Client: The target is a putative quinol monooxygenase from Yersinia vastinensis, possibly just one domain of it: MNFLTSMAATTLFSLSLMSAANAEPLLRIFELGIQDNQQQAFNVAGQENLTASISTEPGVLAMYAVTVKGHPEQWRFVEIYADDAAYELHRQTPHFQHYIHSTADMLQDKKLTVLANRTLVNKGGLYFNILD

The starting binder is a nanobody: QVKLEESGGGLVQAGGSLRLSCAASGSTSSLSYMGWFRQAPGKEREFVADISFSPEKAYYADSVKGRFTIYRDNYKNTVYLQMNSLKPEDTAVYYCNAFASKKGAEYWGQGTQVTVSS

Co-folded model of the target and the binder:
């Protein structure tokens, strides 16, 4: 039983309010500085979150985690969501919540870059179904 | 395959305490963490607390820090949520959740009702 089914009757009315939101893909870049003694723990937490996100959330289209070469404490996450609603659903998932709470004390800094789309292409997996 | 069974919900007066239990059965050795979400009528489901298994560490939503404690039993198949100083705004269905990171699999319980009367 998932909680989305229990909201079906009110979701249609709530969806009309949310349907004013952005329907195009959403790309996010997060820059995170991680404390030196937390690199391995953070890597594990990040891998858990990315793995769960890709495998369980149809609205998560791509996720990449890298470090700056020569600076293993400087992480870059590139994330692509089907739309704003998919991003909000992602933030409510148990794997995202675990990731955020379990890594909060590992961060030295955090920066989110909000981007405007120009060209987004890949060899597959970057599609969305407008009708459903 | 993992099955989760919640228990311990009920009706309690404000300021009171309850302890929720979530028993995991099946392929439980693959689990990386377990936790609790809650959903009040007309509201979105929200994170309450979870506990990672290796290393064992608990994490809490700000709204429950200092009042709720999540912990694991010695046999590591059951997770408890001790809820103290309960408030009417804690009224919700509480759902147990578990995650197996190597499989990328999430599991949910059926939920247990907690009602806090003023």
């Amino acid at each position: 039983m998932n909680f989305l089914t229990s909201m079906a009757a009110t979701t249609l009315f709530s969806l009309s309010l949310m349907s004013a939101a952005n329907a195009e893909p959403l790309l996010r870049i997060f820059e995170l500085g991680i404390q030196d003694n937390q690199q391995q723990a953070f890597n594990v937490a990040g891998q858990e979150n990315l793995t769960a996100s890709i495998s369980t959330e149809p609205g998560v289209l791509a996720m990449y985690a890298v470090t700056v070469k020569g600076h293993p404490e400087q992480w870059r996450f590139v994330e692509i969501y089907a739309d704003d609603a998919a991003y909000e659903l992602h933030r409510q998932t148990p794997h995202f919540q675990h990731y955020i709470h379990s890594t909060a004390d590992m961060l030295q800094d955090k920066k989110l870059t909000v981007l405007a789309n120009r060209t987004l292409v890949n060899k597959g997996g970057l599609y969305f179904n407008i009708l459903d | 395959q993992v099955k989760l069974e919640e228990s311990g919900g009920g009706l309690v007066q404000a300021g009171g305490s309850l302890r929720l239990s979530c028993a995991a059965s099946g392929s439980t050795s693959s689990l990386s963490y377990m936790g609790w979400f809650r959903q009040a009528p007309g509201k979105e489901r929200e994170f309450v607390a979870d506990i990672s298994f290796s290393p064992e560490k608990a994490y809490y939503a700000d709204s429950v820090k200092g009042r709720f404690t999540i912990y694991r039993d010695n046999y590591k198949n059951t997770v408890y949520l001790q809820m103290n100083s309960l408030k009417p705004e804690d009224t919700a269905v509480y759902y147990c959740n578990a995650f197996a990171s190597k499989k990328g699999a999430e599991y949910w319980g059926q939920g247990t009702q907690v009602t806090v009367s003023s």

How does it sit?

Consultant: All structures and binding effects here are computed, so they may be mistaken. Numbering runs sequentially along each chain, not by an antibody scheme.

The nanobody covers two largely helical stretches of the target, Glu48 to Thr56 and Gln92 to Ser102. Its CDR3 reaches both, while CDR1, CDR2 and several framework residues meet the second. Tyr33, Asp50 and Tyr59 of the binder converge on the target's His98.

Client: Take tyrosine in place of Ser32, in CDR1, with tryptophan in place of Tyr59, in CDR2. The serine grazes the target's Glu48, and the tyrosine lies against its His98, His101 and Ser102. Which way does binding move?

Consultant: Downward, by prediction, and the mutant has no dependable pose. Both side chains grow, so crowding is plausible, but either could be responsible.

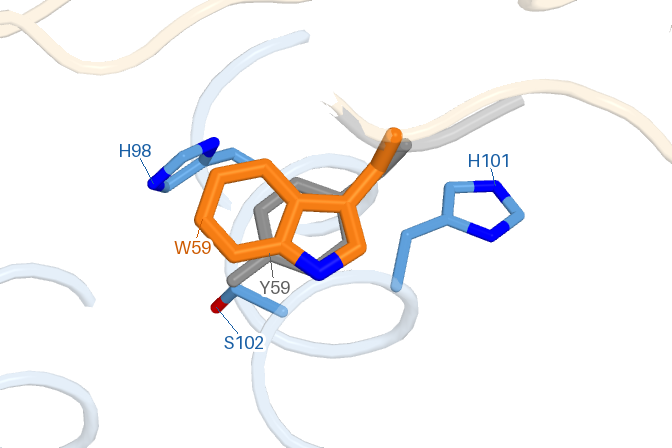
Tryptophan in place of Tyr59 beside His98, His101 and Ser102, with the old side chain gray, the new one orange and target residues blue. Only one of the repeated predictions is pictured each time, with dashes for its possible hydrogen bonds; only those that persist from model to model count as bonds in the text.

Client: Is lysine in place of Tyr33, the CDR1 ring against the target's His98, an upgrade?

Consultant: No, a predicted downgrade, with no clear binding position. A flexible, charged chain probably substitutes poorly for a flat ring against histidine.

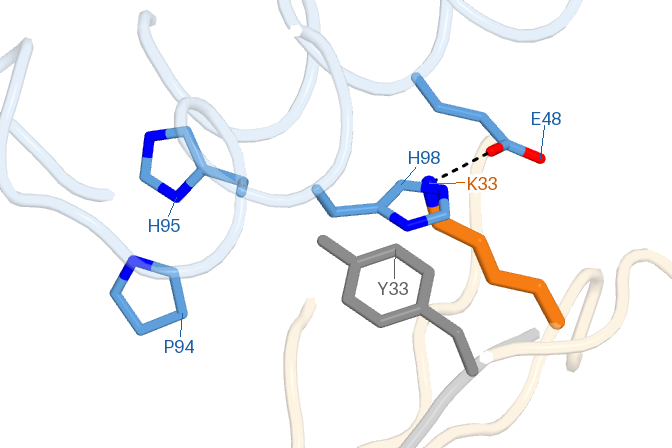
Lysine in place of Tyr33, with the target's Glu48, Pro94, His95 and His98.

Client: In CDR3, the backbone of Gly104 hydrogen-bonds to the target's Ser55. Would tryptophan in place of Gly104 bind less well than the parent sequence, our best design so far?

Consultant: No, about as well in the prediction, so the parent stays. The indole lies on the target's Glu48, Thr51 and Ala52, perhaps just making up for the hydrogen bond it gives up.

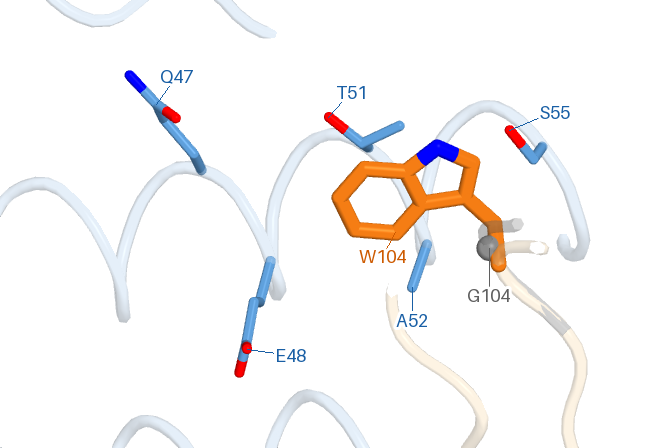
Tryptophan in place of Gly104, with the target's Glu48, Thr51, Ala52 and Ser55.

Client: Is binding impaired by histidine in place of Tyr33, changing the ring that meets the target's His98?

Consultant: Yes, it is predicted to be impaired, and the placement becomes uncertain. Aromaticity alone seems insufficient; tyrosine's size or hydroxyl may matter.

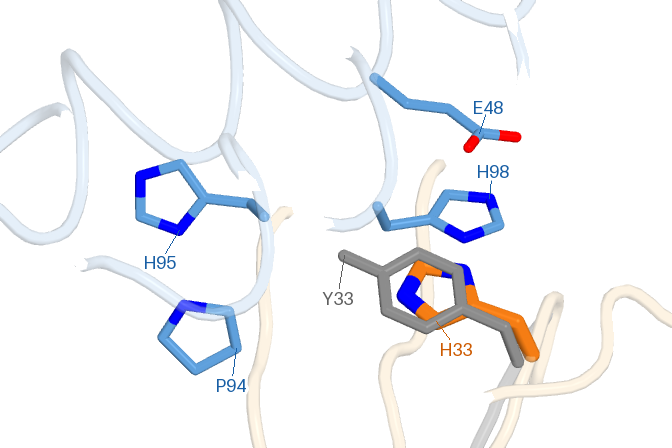
Histidine in place of Tyr33, with the target's Glu48, Pro94, His95 and His98.

Client: How does leucine in place of Tyr33 look, together with glutamate in place of Gly104? The old residues touch the target's His98 and Ser55, respectively.

Consultant: Poor; predicted binding deteriorates, and no convincing pose emerges. Losing the ring could explain it, as could adding an acid near the target's Glu48.

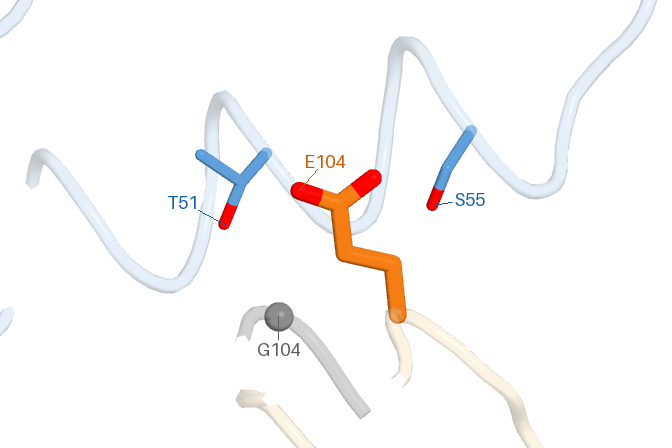
Glutamate in place of Gly104, with the target's Thr51 and Ser55.

Client: Ser101 in CDR3 nestles against the target's Glu48 and hydrogen-bonds to it. True or false: tyrosine in place of Ser101 would favor binding.

Consultant: False; it is expected to disfavor binding, leaving the pose unresolved. The ring may be too bulky where a short hydroxyl side chain fits.

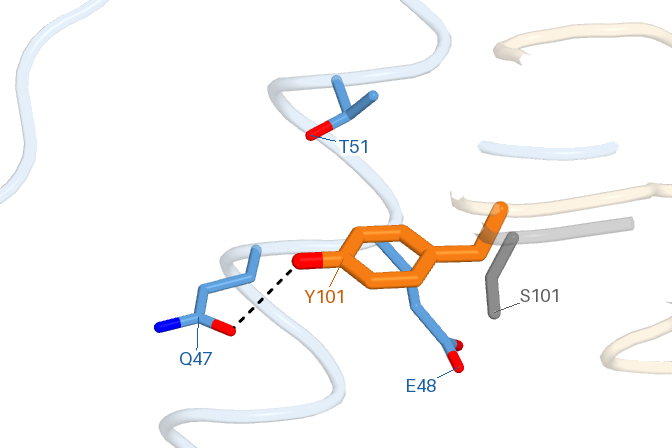
Tyrosine in place of Ser101, with the target's Gln47, Glu48 and Thr51.

Client: Asp50 in CDR2 presses against the target's His98 and hydrogen-bonds to it. Which way does serine in place of Asp50 send binding?

Consultant: Predicted binding falls, and no reliable arrangement appears. Serine is shorter and neutral, so it probably partners the histidine less well than a carboxylate does.

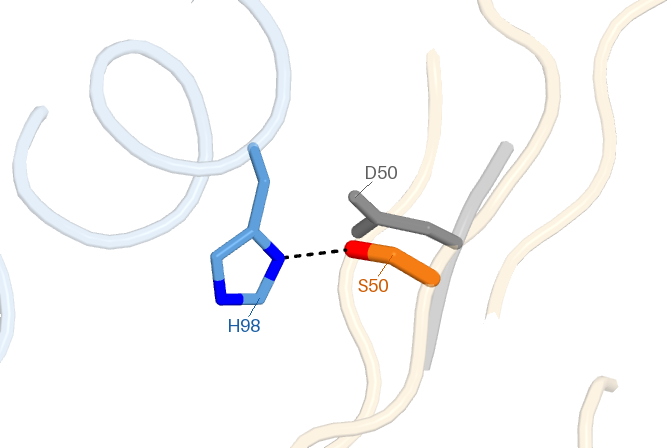
Serine in place of Asp50, with the target's His98.

Client: Ser52, also in CDR2, only brushes the target's His98. Is tyrosine in place of Ser52 an upgrade?

Consultant: No, it is modelled as a downgrade, without a trustworthy pose. There may be little room for another ring around that histidine.

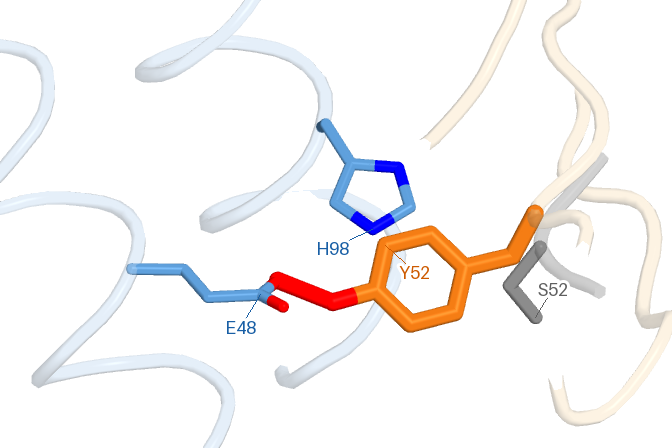
Tyrosine in place of Ser52, with the target's Glu48 and His98.

Client: Would histidine in place of Asp50, the hydrogen-bond partner of the target's His98, bind less well than the parent?

Consultant: Yes, less well by prediction, with the docking in doubt. Histidine and serine can both form hydrogen bonds, which suggests that aspartate's charge or precise geometry is what counts.

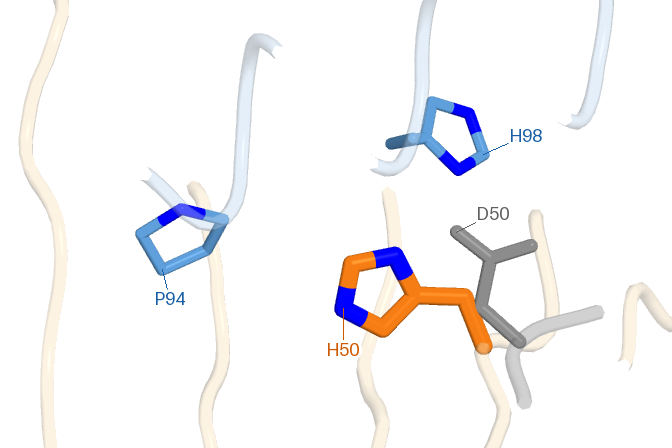
Histidine in place of Asp50, with the target's Pro94 and His98.

Client: Glu106 in CDR3 lies against the target's Pro94 and His95, hydrogen-bonding to the latter. Is binding impaired by serine in place of Glu106?

Consultant: Not at all; predicted binding is greatly enhanced, and this mutant becomes the parent sequence. Serine only skims Pro94. The binder's Phe99 now reaches the target's His95, while Gly104 loses its bond to the target's Ser55. Removing a long, charged side chain may let the loop settle better, even at the cost of hydrogen bonds.

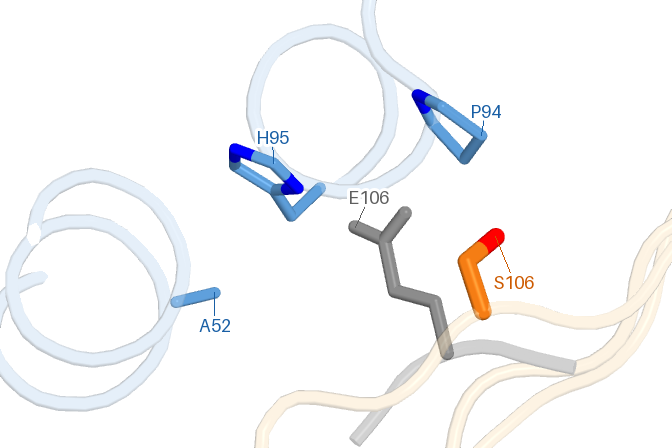
Serine in place of Glu106, with the target's Ala52, Pro94 and His95.

Client: Pro55 in CDR2 has no lasting contact with the target. How does arginine in place of Pro55 look?

Consultant: Poor; computed binding deteriorates. Arginine makes only glancing contact with the target's Ala41, Ser102 and Met106, perhaps too little to repay the loss of proline's rigidity.

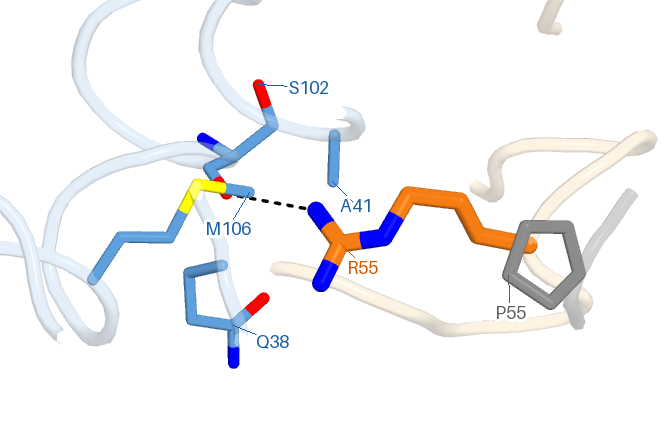
Arginine in place of Pro55, with the target's Gln38, Ala41, Ser102 and Met106.

Client: True or false: proline in place of Tyr33, which rests on the target's His98, would favor binding.

Consultant: False; it is predicted to disfavor binding severely, and no credible pose remains. Like the other replacements here, it removes tyrosine's broad ring, and it may distort the backbone as well.

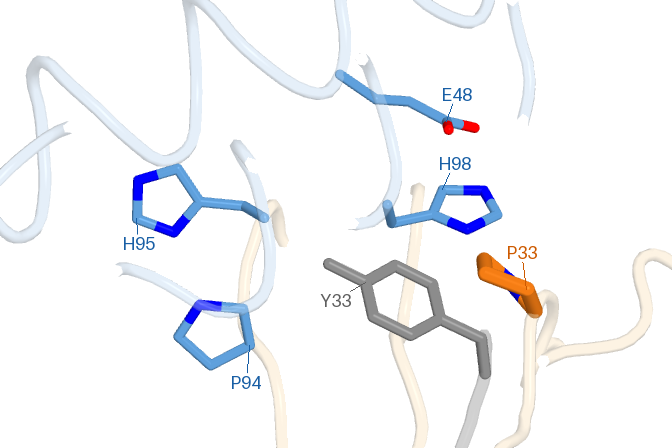
Proline in place of Tyr33, with the target's Glu48, Pro94, His95 and His98.

Client: In CDR3, Phe99 contacts the target's Ala52 and His95, and Ser106 skims its Pro94. Which way does binding go with isoleucine in place of Phe99 and phenylalanine in place of Ser106?

Consultant: Downward, as modelled. Isoleucine meets the target's Pro94, and the new phenylalanine its Thr56. The binder's Gly104 regains its bond to Ser55, but Ser101 loses its bond to Glu48. The loop seems to shift unfavorably, though neither replacement can be singled out.

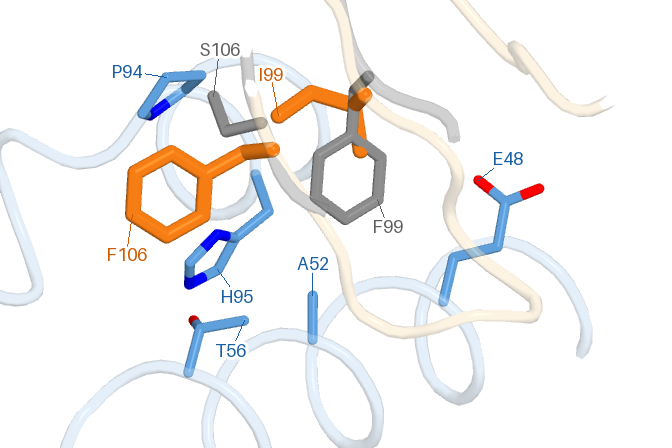
Isoleucine in place of Phe99 and phenylalanine in place of Ser106, with the target's Glu48, Ala52, Thr56, Pro94 and His95.

Client: Is lysine in place of Thr28, in CDR1, plus tryptophan in place of Gly104 an upgrade? The threonine has no consistent target contact, and the glycine now just grazes the target's Ser55 and Thr56.

Consultant: Yes, a predicted upgrade, and both replacements enter the parent sequence. Lysine finds no stable partner, while tryptophan covers the target's Glu48, Thr51 and Ala52. The binder's Phe99 leaves His95, and Ser101 lets go of Glu48.

Tryptophan alone made little difference earlier. It may pay off now because there is no Ser55 bond left to sacrifice, but lysine could also contribute, so the credit belongs to the pair.

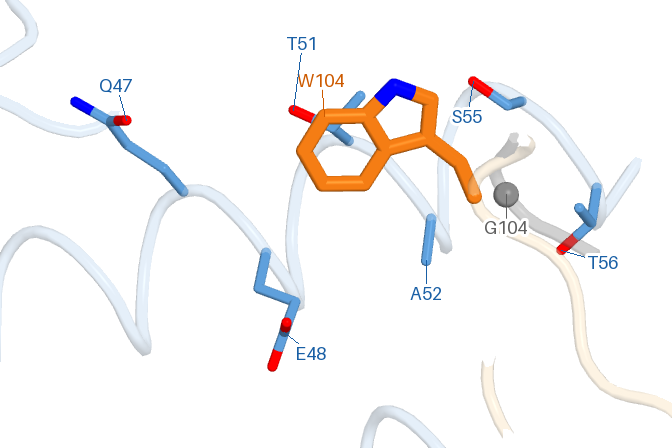
Tryptophan in place of Gly104, with the target's Glu48, Thr51, Ala52, Ser55 and Thr56.

Client: Would phenylalanine in place of Tyr59, which spans the target's His98, His101 and Ser102, bind less well than the parent?

Consultant: No, it is expected to bind about as well, and tyrosine stays. Phenylalanine keeps the same contacts, suggesting that the hydroxyl is dispensable.

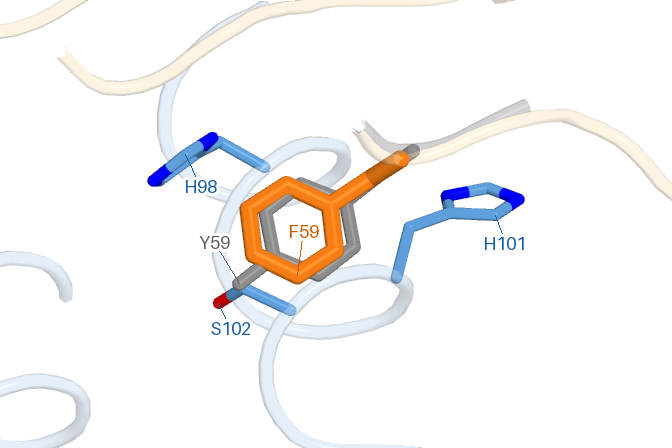
Phenylalanine in place of Tyr59, with the target's His98, His101 and Ser102.

Client: In this parent, Ser32 hydrogen-bonds to the target's Glu48, and Tyr59 still spans its His98, His101 and Ser102. Is binding impaired by glutamate in place of Ser32 with aspartate in place of Tyr59?

Consultant: Yes, heavily impaired in the prediction. The new glutamate puts a negative charge beside the target's Glu48, which also loses contact with the binder's Phe99. Aspartate keeps His101 and Ser102 but misses His98. Repulsion and lost packing may both contribute, in unknown shares.

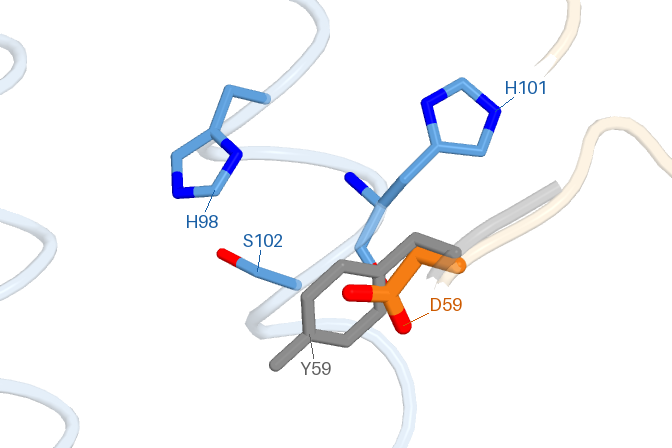
Aspartate in place of Tyr59, with the target's His98, His101 and Ser102.

Client: Asn97 in CDR3 sits against the target's Pro94. How does methionine in place of Asn97 look?

Consultant: Promising: predicted binding improves, and this becomes the parent sequence. Methionine touches the same proline, whose nonpolar ring probably suits a hydrophobic neighbor better than an amide.

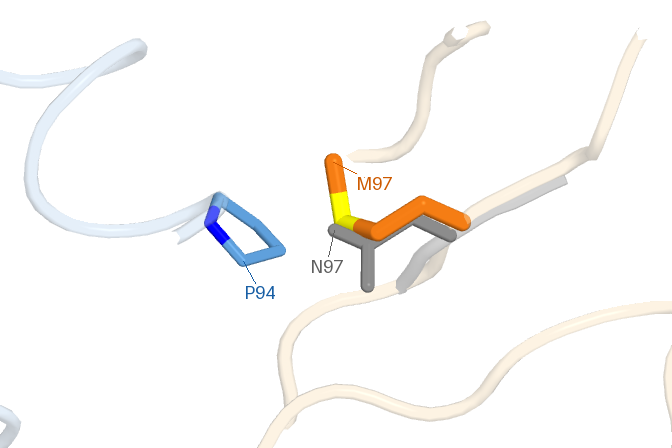
Methionine in place of Asn97, with the target's Pro94.

Client: Which design is best overall?

Consultant: The one carrying Lys28, Met97, Trp104 and Ser106. It is predicted to bind far better than the start, though its modelled interface is only moderately certain.

Its sequence is: QVKLEESGGGLVQAGGSLRLSCAASGSKSSLSYMGWFRQAPGKEREFVADISFSPEKAYYADSVKGRFTIYRDNYKNTVYLQMNSLKPEDTAVYYCMAFASKKWASYWGQGTQVTVSS

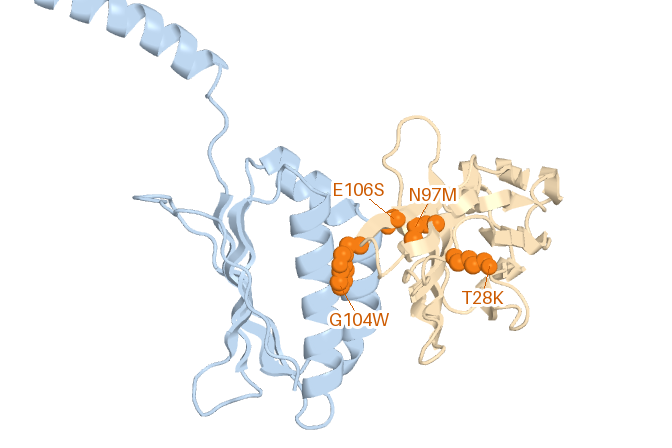
The final complex, with the target pale blue, the binder pale orange and side chains that differ from the start as orange spheres.

Client: So what does this target want from a binder?

Consultant: Around the target's His98, the predictions favor keeping the binder's Tyr33 and Asp50, with tyrosine or phenylalanine at 59. Around its Pro94, they favor nonpolar packing from Met97 alongside Phe37 and Trp108, and a small serine at 106, the replacement with the largest predicted gain.

The target's Glu48, Thr51 and Ala52 accommodate aromatic cover from Phe99 and Trp104, although that tryptophan's gain appears only in company with Lys28 and Ser106. The framework's Glu44 keeps a hydrogen bond to the target's Gln92, and Phe47 lies on its Gln97 and His101, but neither is varied here.

The predictions argue against tyrosine at binder positions 52 and 101, arginine at 55 and, less certainly, an acid facing the target's Glu48. Overall, they favor a well-fitted surface over simply keeping every hydrogen bond.